Side-chain swaps in an antibody against a MoaD/ThiS family protein

The target is a MoaD/ThiS family protein from Methanomicrobiaceae, possibly a single domain of it. All structures and binding effects here are computed rather than measured.

Target sequence: MVSIEITVFARFKETFGGLRKLEISEDKCRDFSVKDALLKLCSETEGGYEVLFDSDEEILDSVLLMHNKKRISAGDADDIIIQDGDGIVLYPPVSGG

Starting antibody Fv: VH: QVQLKQSDAELVKPGASVKISCKASGYDITKRSMHWVKQKPEQGLDWIGYIHENIDLVKYNEKFKDKVTLTADKSSSTASMHLNSLTSEDSAVYFCKRGGKGFEYWGQGTTLTVSS VL: DILMTQSHKFMSTSVGDRVSITCKASQDVGRYFAWYQQKPGRSPKVLIYSVSSRATGVPDRFTGSGSGTDFTLTISNVQSEDLTDYFCQQSSWDSRTFGVGTKLELK

A model of the two together, with the target as the first chain:
């Protein structure tokens, strides 16, 4: 089992709570991206897809993403493969949009 | 660029099982959901369910959960729908479609005829 | 399950007319709403997604509108190729349901 943590801030806490743990089978971890982690989180959370994804399974540009304390773009999230112990952080848009 | 090619029409007897396949090209089928839809003549469309292989997620419409099993195989780039215990009510056209709305693609449909 | 109701199963029109096809959801579906066109013997095609966004290659004469539970597909300057079937769909991640369809016919 590969385990990762997703920390959720501000109004996203209303949907996801504060801290979420995901467990991923070792068979999948070589191809399991940050985007896949967010899709998995949303599959386990009522209303999750609405706040993170558009209707075309793409992360909303307004979502601020951190991976292991480094900010990443929504477009890069599917290129970053998760490793055991990784942390992901979600912030809603800062400018109110 | 993205194409979904479904298996040929099937004629089967009541009580049998059948597998309908959907071969994808132009993308990695494990990274997007694959949906299945049933259409009976002169009736609307019924959503059957979807599979999102990479996150180990299969979701079924409740009315199909005991009828249908969905699988996907990355190496063959093929999603499959297995229907069991066939009856005449299962006679329909079945479509696969890639998830999403902006660049959504449908297979051409597979006609299943269950003949008594 | 979210029910999608198209109140008219058949609608008559003439080439050049303006027609509106309606769909009502049994609960709020937000932006997870689409319109499909289906010609005989063919797979459905998305016309409109996210309530009002036209899919690639869809002519400007097709317009989607609405919010919450009430949605409309408007076809301005109806062409002969538009005389076919139209389905609404709610497209939430957890379920997808279709209306029974509206067949647009020549008056």
């Amino acid at each position: 089992m590969v385990s990762i943590e997703i920390t959720v801030f501000a109004r996203f806490k209303e949907t996801f709570g504060g801290l979420r743990k995901l467990e991923i089978s070792e068979d999948k971890c070589r191809d399991f991206s940050v985007k896949d982690a967010l899709l998995k989180l949303c599959s386990e959370t009522e209303g999750g897809y609405e706040v993170l994804f558009d209707s075309d399974e793409e992360i909303l540009d307004s979502v601020l993403l951190m991976h292991n304390k480094k900010r990443i773009s929504a477009g890069d999230a599917d290129d970053i493969i998760i490793q055991d112990g990784d942390g992901i952080v979600l912030y809603p848009p800062v400018s109110g949009g | 660029q993205v194409q979904l090619k479904q298996s040929d029409a099937e004629l089967v007897k009541p009580g049998a099982s059948v597998k309908i396949s959907c071969k994808a090209s132009g993308y990695d089928i494990t990274k997007r959901s694959m949906h299945w839809v049933k259409q009976k003549p002169e009736q609307g469309l019924d959503w059957i369910g979807y599979i999102h292989e990479n996150i180990d997620l299969v979701k079924y419409n409740e009315k199909f959960k005991d009828k249908v099993t969905l699988t996907a195989d990355k190496s063959s780039s093929t999603a499959s729908m297995h229907l069991n215990s066939l009856t005449s009510e299962d006679s329909a056209v079945y479509f696969c479609k890639r998830g999403g709305k902006g660049f959504e693609y449908w297979g051409q449909g597979t006609t299943l005829t269950v003949s008594s | 399950d979210i029910l999608m109701t198209q109140s008219h199963k058949f609608m008559s029109t003439s080439v050049g007319d303006r027609v509106s096809i309606t769909c009502k959801a049994s609960q709020d579906v937000g932006r997870y709403f689409a319109w499909y066109q289906q010609k005989p013997g063919r797979s459905p095609k998305v016309l409109i997604y996210s309530v009002s966004s036209r899919a690639t290659g869809v002519p400007d004469r097709f317009t989607g509108s609405g919010s919450g539970t009430d949605f409309t597909l408007t076809i301005s300057n109806v062409q002969s190729e538009d005389l076919t079937d139209y389905f609404c769909q709610q497209s939430s991640w957890d379920s997808r349901t279709f209306g029974v369809g509206t067949k647009l016919e020549l008056k």

Binder residues are marked HC (heavy chain) or LC (light chain) and numbered sequentially along each chain, without an antibody numbering scheme.

In the starting design, CDR-H2 lies against a target helix, with HC I55 packing on target D36, L39, K40 and nearby F32. HC E53 and HC D56 form salt bridges with target K28. In CDR-H1, HC K31 pairs with target D36 and D78, while HC R32 and HC S33 meet the acidic target loop of D56, E57 and E58. LC Y32 and LC W93 rest on the region around target Y49 and E50. This design is the first lead, and each new design is built on the current lead and compared with it.

Design 1. Bottom line on HC E53D + LC Y32F + LC W93D: predicted binding is about unchanged. The shorter HC D53 keeps a backbone hydrogen bond to target K28 but loses the salt bridge. LC F32, lacking a hydroxyl, drops the hydrogen bond to the target F53 backbone and packs on Y49 and E50. LC D93 gives up the tryptophan's packing on target L39, Y49 and E57. These contacts may be dispensable here, or the effects may offset one another. The lead stays.

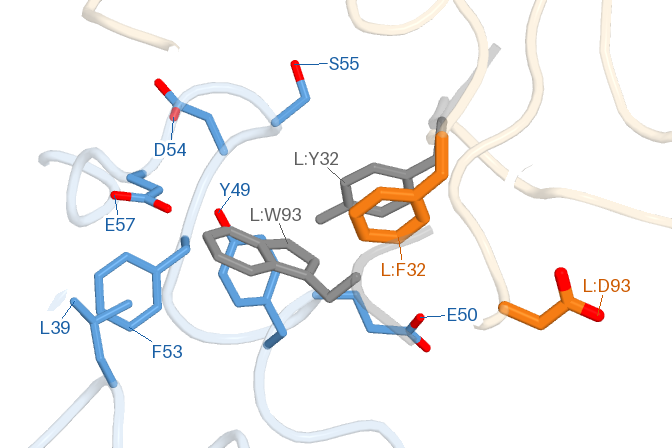
LC Y32F + LC W93D near target L39, Y49, E50 and E57, with old side chains gray, new ones orange and target residues blue. Dashes in these pictures mark polar contacts in a single prediction; the text goes by what most predictions agree on, which may be fewer bonds.

Design 2. Entry HC I55L — predicted effect: unfavorable for binding. Leucine still packs on target F32, D36 and L39, but loses the packing and backbone hydrogen bond with K40. Several CDR-H1 contacts also go. Since the two residues are isomers, the likely cause is shape: isoleucine branches closer to the backbone and seems to fit this helix better. The swap is dropped.

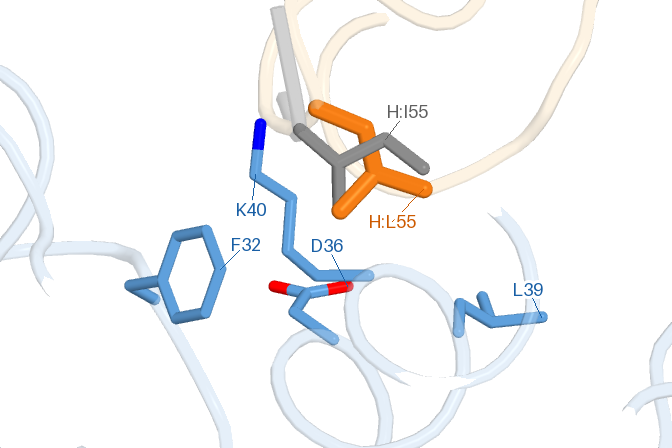
HC I55L beside target F32, D36, L39 and K40.

Design 3. With HC R32N + HC G100D + HC G102V applied, binding is predicted to weaken. Asparagine is short and neutral, and loses the arginine's salt bridge to target E58 and hydrogen bond to the D56 backbone. The CDR-H3 glycines only graze target D56, and their replacements make no lasting contact. Removing positive charge and adding negative charge near an acidic loop plausibly hurts, though no swap is tested alone. None is kept.

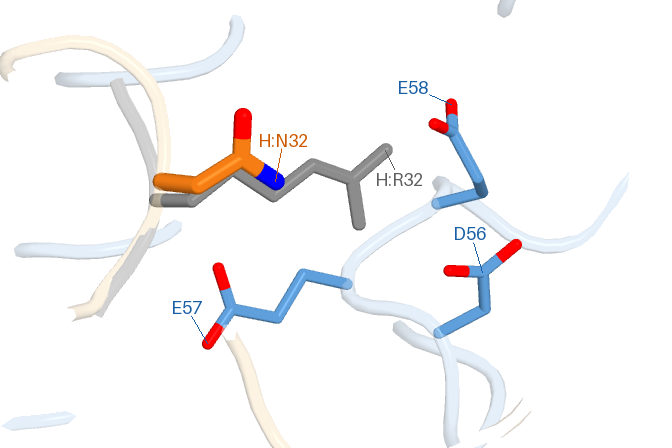
HC R32N beside target D56, E57 and E58.

Design 4. Consider HC K31L, which tends to worsen modelled binding. Lysine forms salt bridges with target D36 and D78 and a hydrogen bond to the D31 backbone, whereas leucine only brushes D31 and D36. HC R32 picks up target D78 but lets go of the D56 backbone. This acidic patch appears to prefer a positive charge to a hydrocarbon, and the lysine stays.

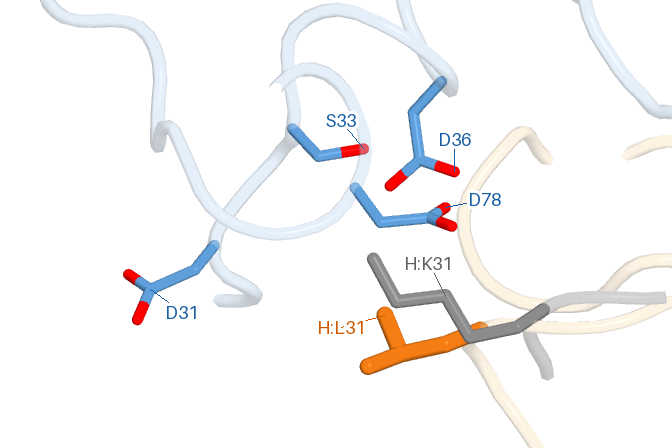
HC K31L among target D31, D36 and D78.

Design 5. Bottom line on HC G99N: improved predicted binding. Glycine has no side chain and scarcely reaches target D56. Asparagine packs on that residue and hydrogen-bonds to the target S55 backbone. A small polar group in CDR-H3 seems to engage the loop well enough to outweigh losses elsewhere, including the salt bridge from HC K31 to target D78. This becomes the current lead.

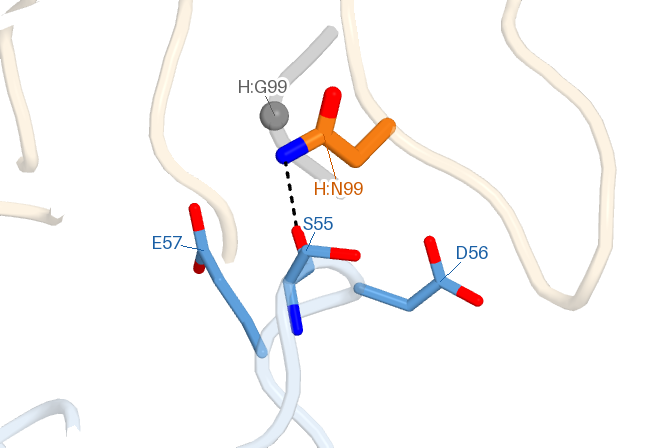
HC G99N near target S55, D56 and E57, with the old binder laid onto the new pose.

Design 6. Entry HC S33Y + HC N54H + LC R31E — predicted effect: strongly favorable for binding. HC Y33 keeps the backbone hydrogen bond to target E57 and trades serine's side-chain bond for packing on L39, Y49 and E57. HC H54 preserves asparagine's hydrogen bonds to target D36 and the D31 backbone, while adding packing on both. LC E31 loses the arginine's contacts with target E50 and L60. The new rings probably cover more surface, but the credit belongs to the set, and all three swaps enter the current lead.

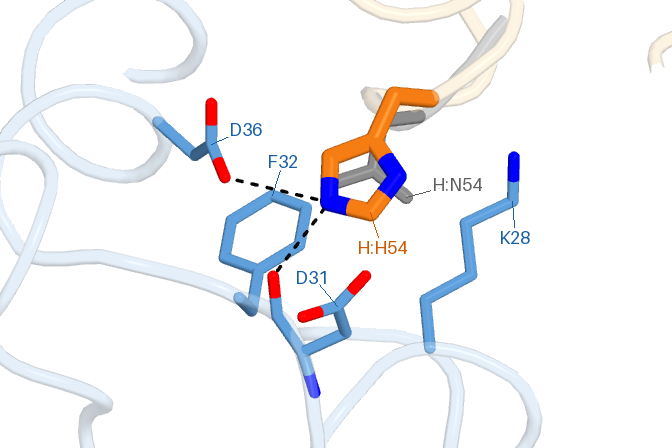
HC N54H beside target K28, D31, F32 and D36.

Design 7. With HC L57K applied, binding is expected to be enhanced. Leucine only packs on target S43. Lysine's long hydrocarbon stem keeps that packing, and the residue adds a hydrogen bond to the S43 backbone, which may explain the gain. Elsewhere, HC K31 exchanges its salt bridge with target D78 for one with D31. The swap is carried forward into the current lead.

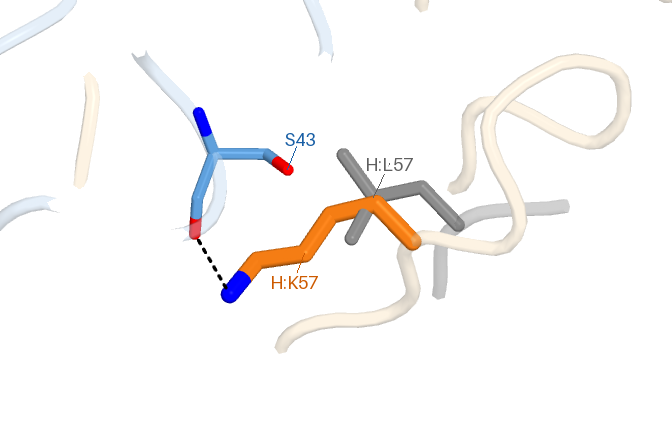
HC L57K beside target S43.

Design 8. Consider HC I55F + HC G100S + LC S92A, which greatly worsens predicted binding. The complex has no reliable pose, so new contacts cannot be read. In the lead, HC G100 and LC S92 only skim target D56 and E50, while HC I55 nestles against the helix. An oversized ring there is a reasonable suspect, but the swaps are not separated. The lead stands.

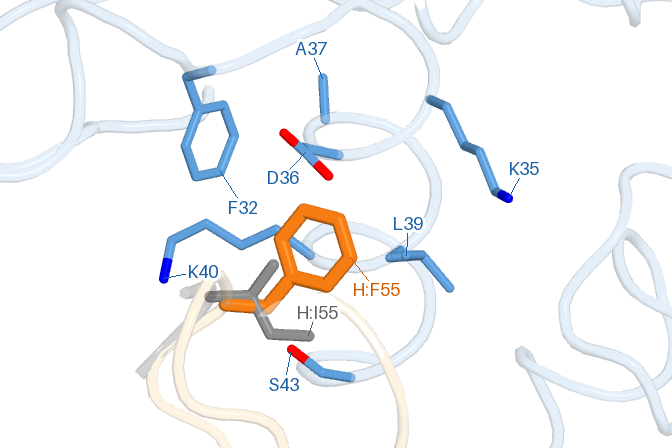
HC I55F laid onto the earlier pose, near target F32, D36, L39 and K40.

Design 9. Bottom line on HC H52V: much poorer predicted binding. Histidine makes only slight contact with target L39, and valine makes no steady contact, so direct contacts explain little. However, HC E53 loses its backbone hydrogen bond to target K28, and HC R32 its salt bridge to E58. The histidine may help position the surrounding loops, and it is retained.

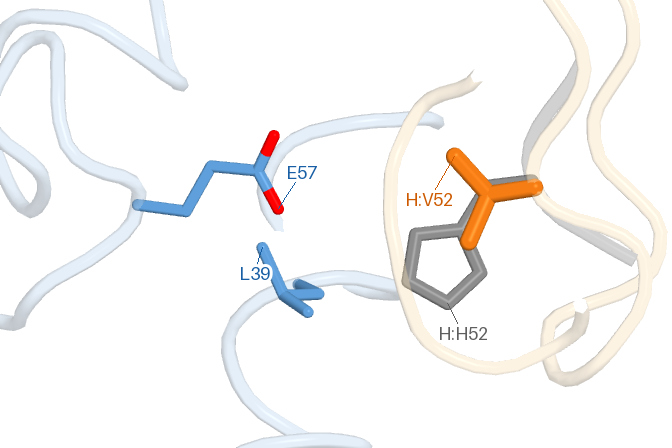
HC H52V near target L39 and E57.

Design 10. Entry HC Y33S + HC E53L + LC S92G — predicted effect: strongly unfavorable for binding. HC S33 hydrogen-bonds to target E57 but lacks the ring's packing. HC L53 loses both the salt bridge and the backbone hydrogen bond to target K28. LC G92, like serine, hardly meets target E50. Design 1 tolerates losing that salt bridge, so the missing ring or leucine's nonpolar character may matter more. The set is discarded.

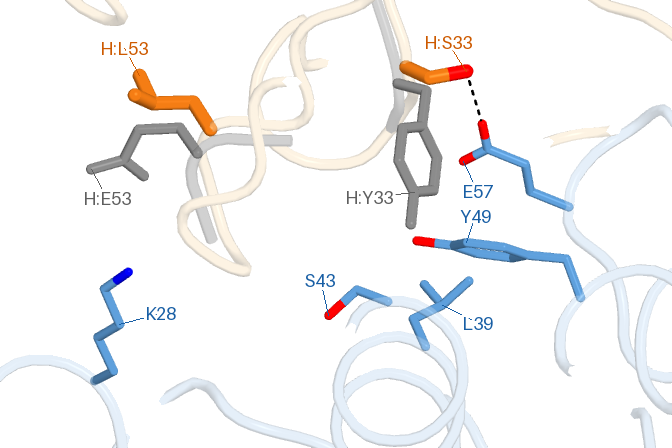
HC Y33S + HC E53L near target K28, L39, Y49 and E57.

Design 11. With HC K31T + HC K101Y + LC D94E applied, predicted binding is sharply reduced. No dependable pose emerges. In the lead, HC K31 pairs with target D31 and D36, HC K101 packs on and hydrogen-bonds to target D56, and LC D94 grazes target G47. Removing both lysines from an acidic surface is a plausible cause, consistent with design 4. The lead is unchanged.

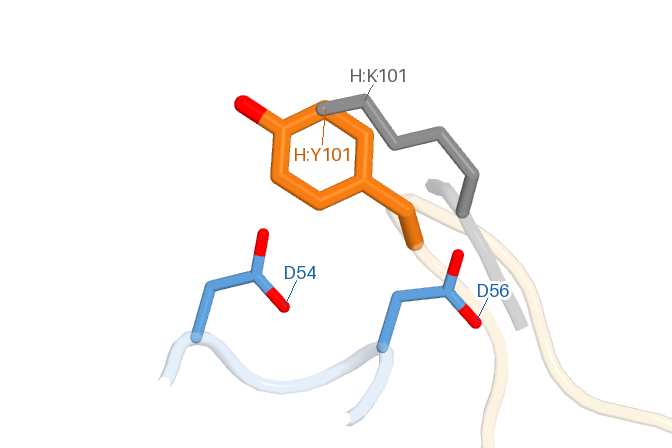
HC K101Y laid onto the earlier pose, near target D54 and D56.

Design 12. Consider HC I55S, which makes modelled binding far worse. The antibody adopts a different pose, with the serine against target D56 and E58 instead of F32, D36, L39 and K40. Its new hydrogen bond to E58 does not compensate. A small polar side chain apparently cannot hold CDR-H2 on the helix, so isoleucine stays.

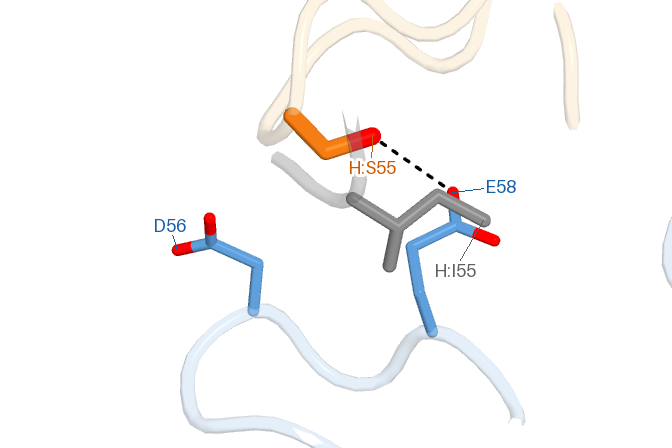
HC I55S near target D56 and E58, with the old binder laid onto the new pose.

Design 13. Bottom line on HC Y33L: much poorer predicted binding. Leucine keeps both the backbone hydrogen bond and the packing on target E57, so the contacts do not explain the drop. Tyrosine's flat ring or its hydroxyl may supply a fit that leucine cannot. This single swap shows that the side chain matters here, and tyrosine is kept.

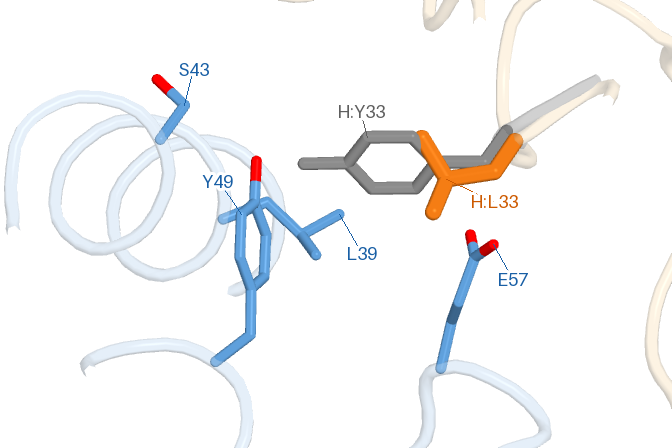
HC Y33L near target L39, S43, Y49 and E57.

Design 14. Entry HC N99S — predicted effect: roughly neutral for binding. Serine replaces the hydrogen bond to the target S55 backbone with one to E57. Together with design 5, this suggests that the position benefits from a small polar side chain, with some freedom in its partner. The current lead keeps asparagine.

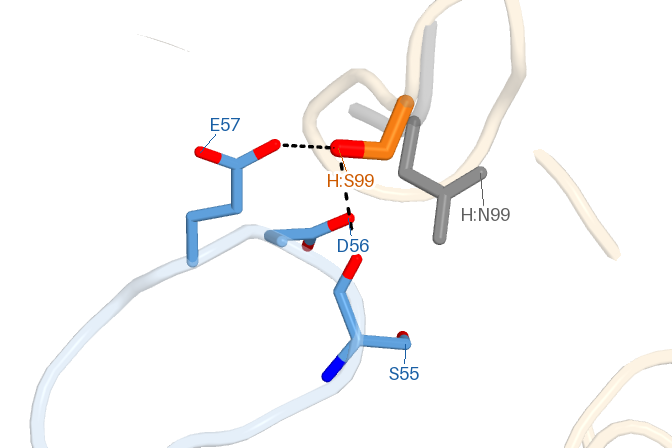
HC N99S beside target S55, D56 and E57.

Design 15. With HC G100D + LC S92N + LC D94A applied, binding is expected to fall steeply. LC N92 gains a hydrogen bond to target E50, LC A94 only brushes E50, and HC D100 remains at the fringe of target D56. Meanwhile, HC K31 loses its salt bridge to target D31, and HC R32 its hold on D56 and E57. An added acid beside the acidic loop may be responsible, as in design 3, but it is never tested alone. None of these swaps is adopted.

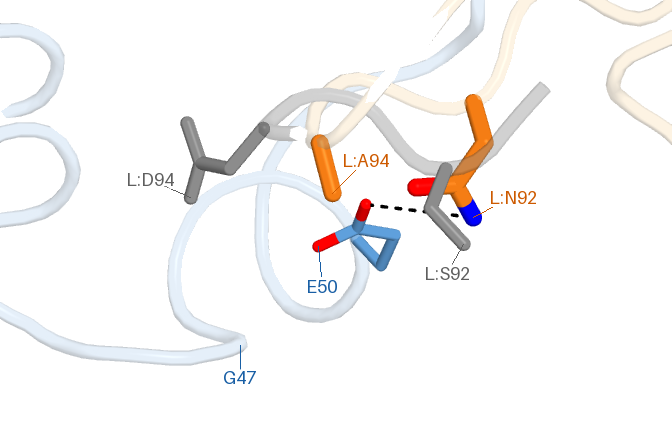
LC S92N + LC D94A near target G47 and E50.

Design 16. Consider LC D94S, which tends to weaken predicted binding. Aspartate only just reaches target G47, and serine has no stable contact. So small a difference leaves the result unexplained, although an effect on the shape of CDR-L3 is possible. Aspartate stays.

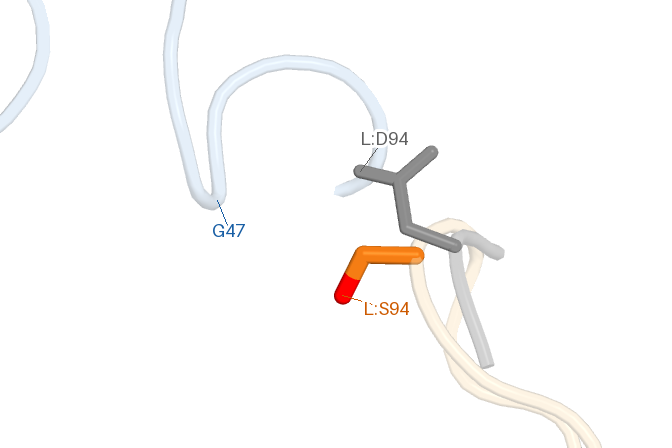
LC D94S near target G47.

Design 17. Bottom line on HC I55Y: far poorer predicted binding. With tyrosine replacing the isoleucine that packs on target F32, D36, L39 and K40, the complex has no trustworthy pose. The ring is probably too bulky for this site, which supports the suspicion about phenylalanine in design 8. The swap is rejected.

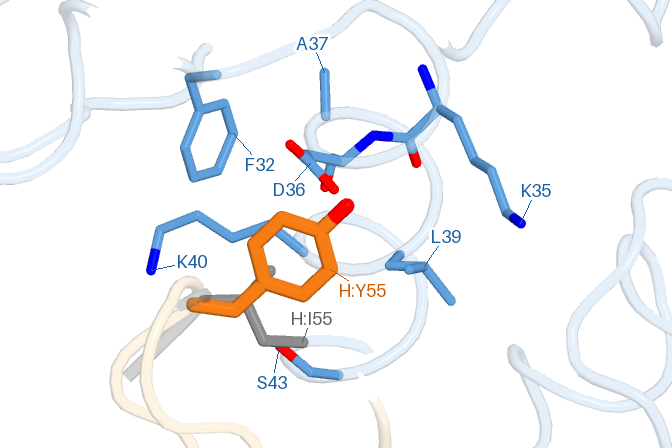
HC I55Y laid onto the earlier pose, near target F32, D36, L39 and K40.

Design 18. Entry HC R32N + LC Y32H + LC W93V — predicted effect: strongly unfavorable for binding. HC N32 loses the arginine's contacts with target D56, E57 and E58. LC H32 still packs on target E50, while LC V93 keeps a backbone hydrogen bond to E50 but loses packing on Y49 and E57. Design 1 tolerates swaps at both LC positions, so the arginine is the likelier cause, though the lead has changed since then. The set is not kept.

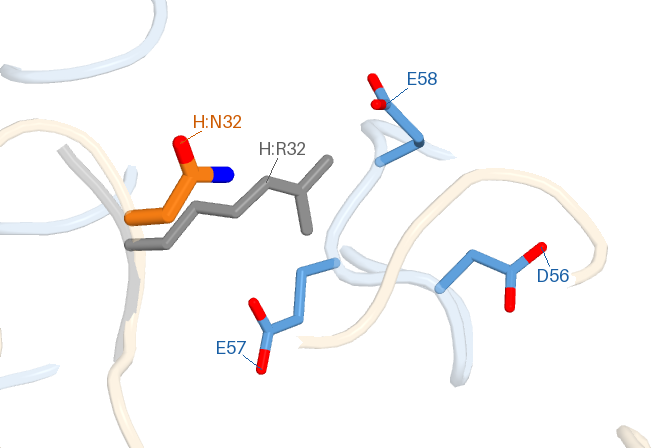
HC R32N beside target D56, E57 and E58.

The best design overall is design 7, which carries HC S33Y + HC N54H + HC L57K + HC G99N + LC R31E. Its modelled interface is confident, and its predicted binding is far better than that of the start.

Final antibody Fv: VH: QVQLKQSDAELVKPGASVKISCKASGYDITKRYMHWVKQKPEQGLDWIGYIHEHIDKVKYNEKFKDKVTLTADKSSSTASMHLNSLTSEDSAVYFCKRNGKGFEYWGQGTTLTVSS VL: DILMTQSHKFMSTSVGDRVSITCKASQDVGEYFAWYQQKPGRSPKVLIYSVSSRATGVPDRFTGSGSGTDFTLTISNVQSEDLTDYFCQQSSWDSRTFGVGTKLELK

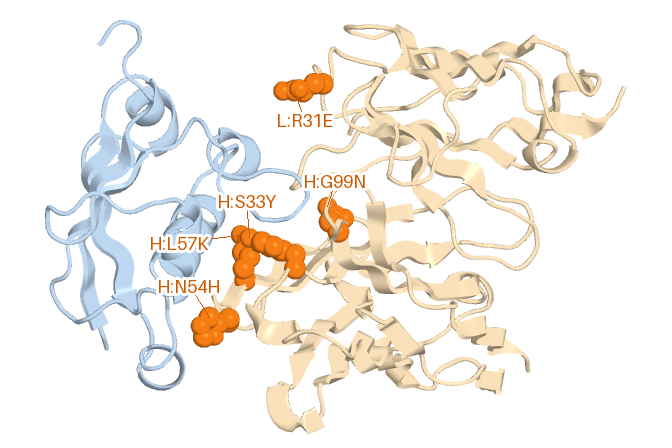
The whole final complex, with the target pale blue, the binder pale orange and side chains that differ from the start as orange spheres.

Against this target, the predictions favor a closely fitted CDR-H2 on the helix. HC 55 needs isoleucine against target F32, D36, L39 and K40, since leucine, serine and tyrosine each do worse. Around it, they favor histidine at HC 52, lysine at HC 57 to reach the target S43 backbone and, on evidence from combined swaps, histidine at HC 54 and an acid at HC 53 facing target K28.

For the acidic surfaces, the predictions favor lysine at HC 31 by target D31 and D36, tyrosine at HC 33 on target E57, and asparagine or serine at HC 99. Arginine at HC 32, lysine at HC 101 and glycine at HC 100 also look worth keeping, though they are only changed in combination. The changes to avoid are resizing HC 55, removing positive charge from the acidic patches, probably adding an acid near target D56, and assuming that lightly contacting residues such as HC H52 and LC D94 are free to swap.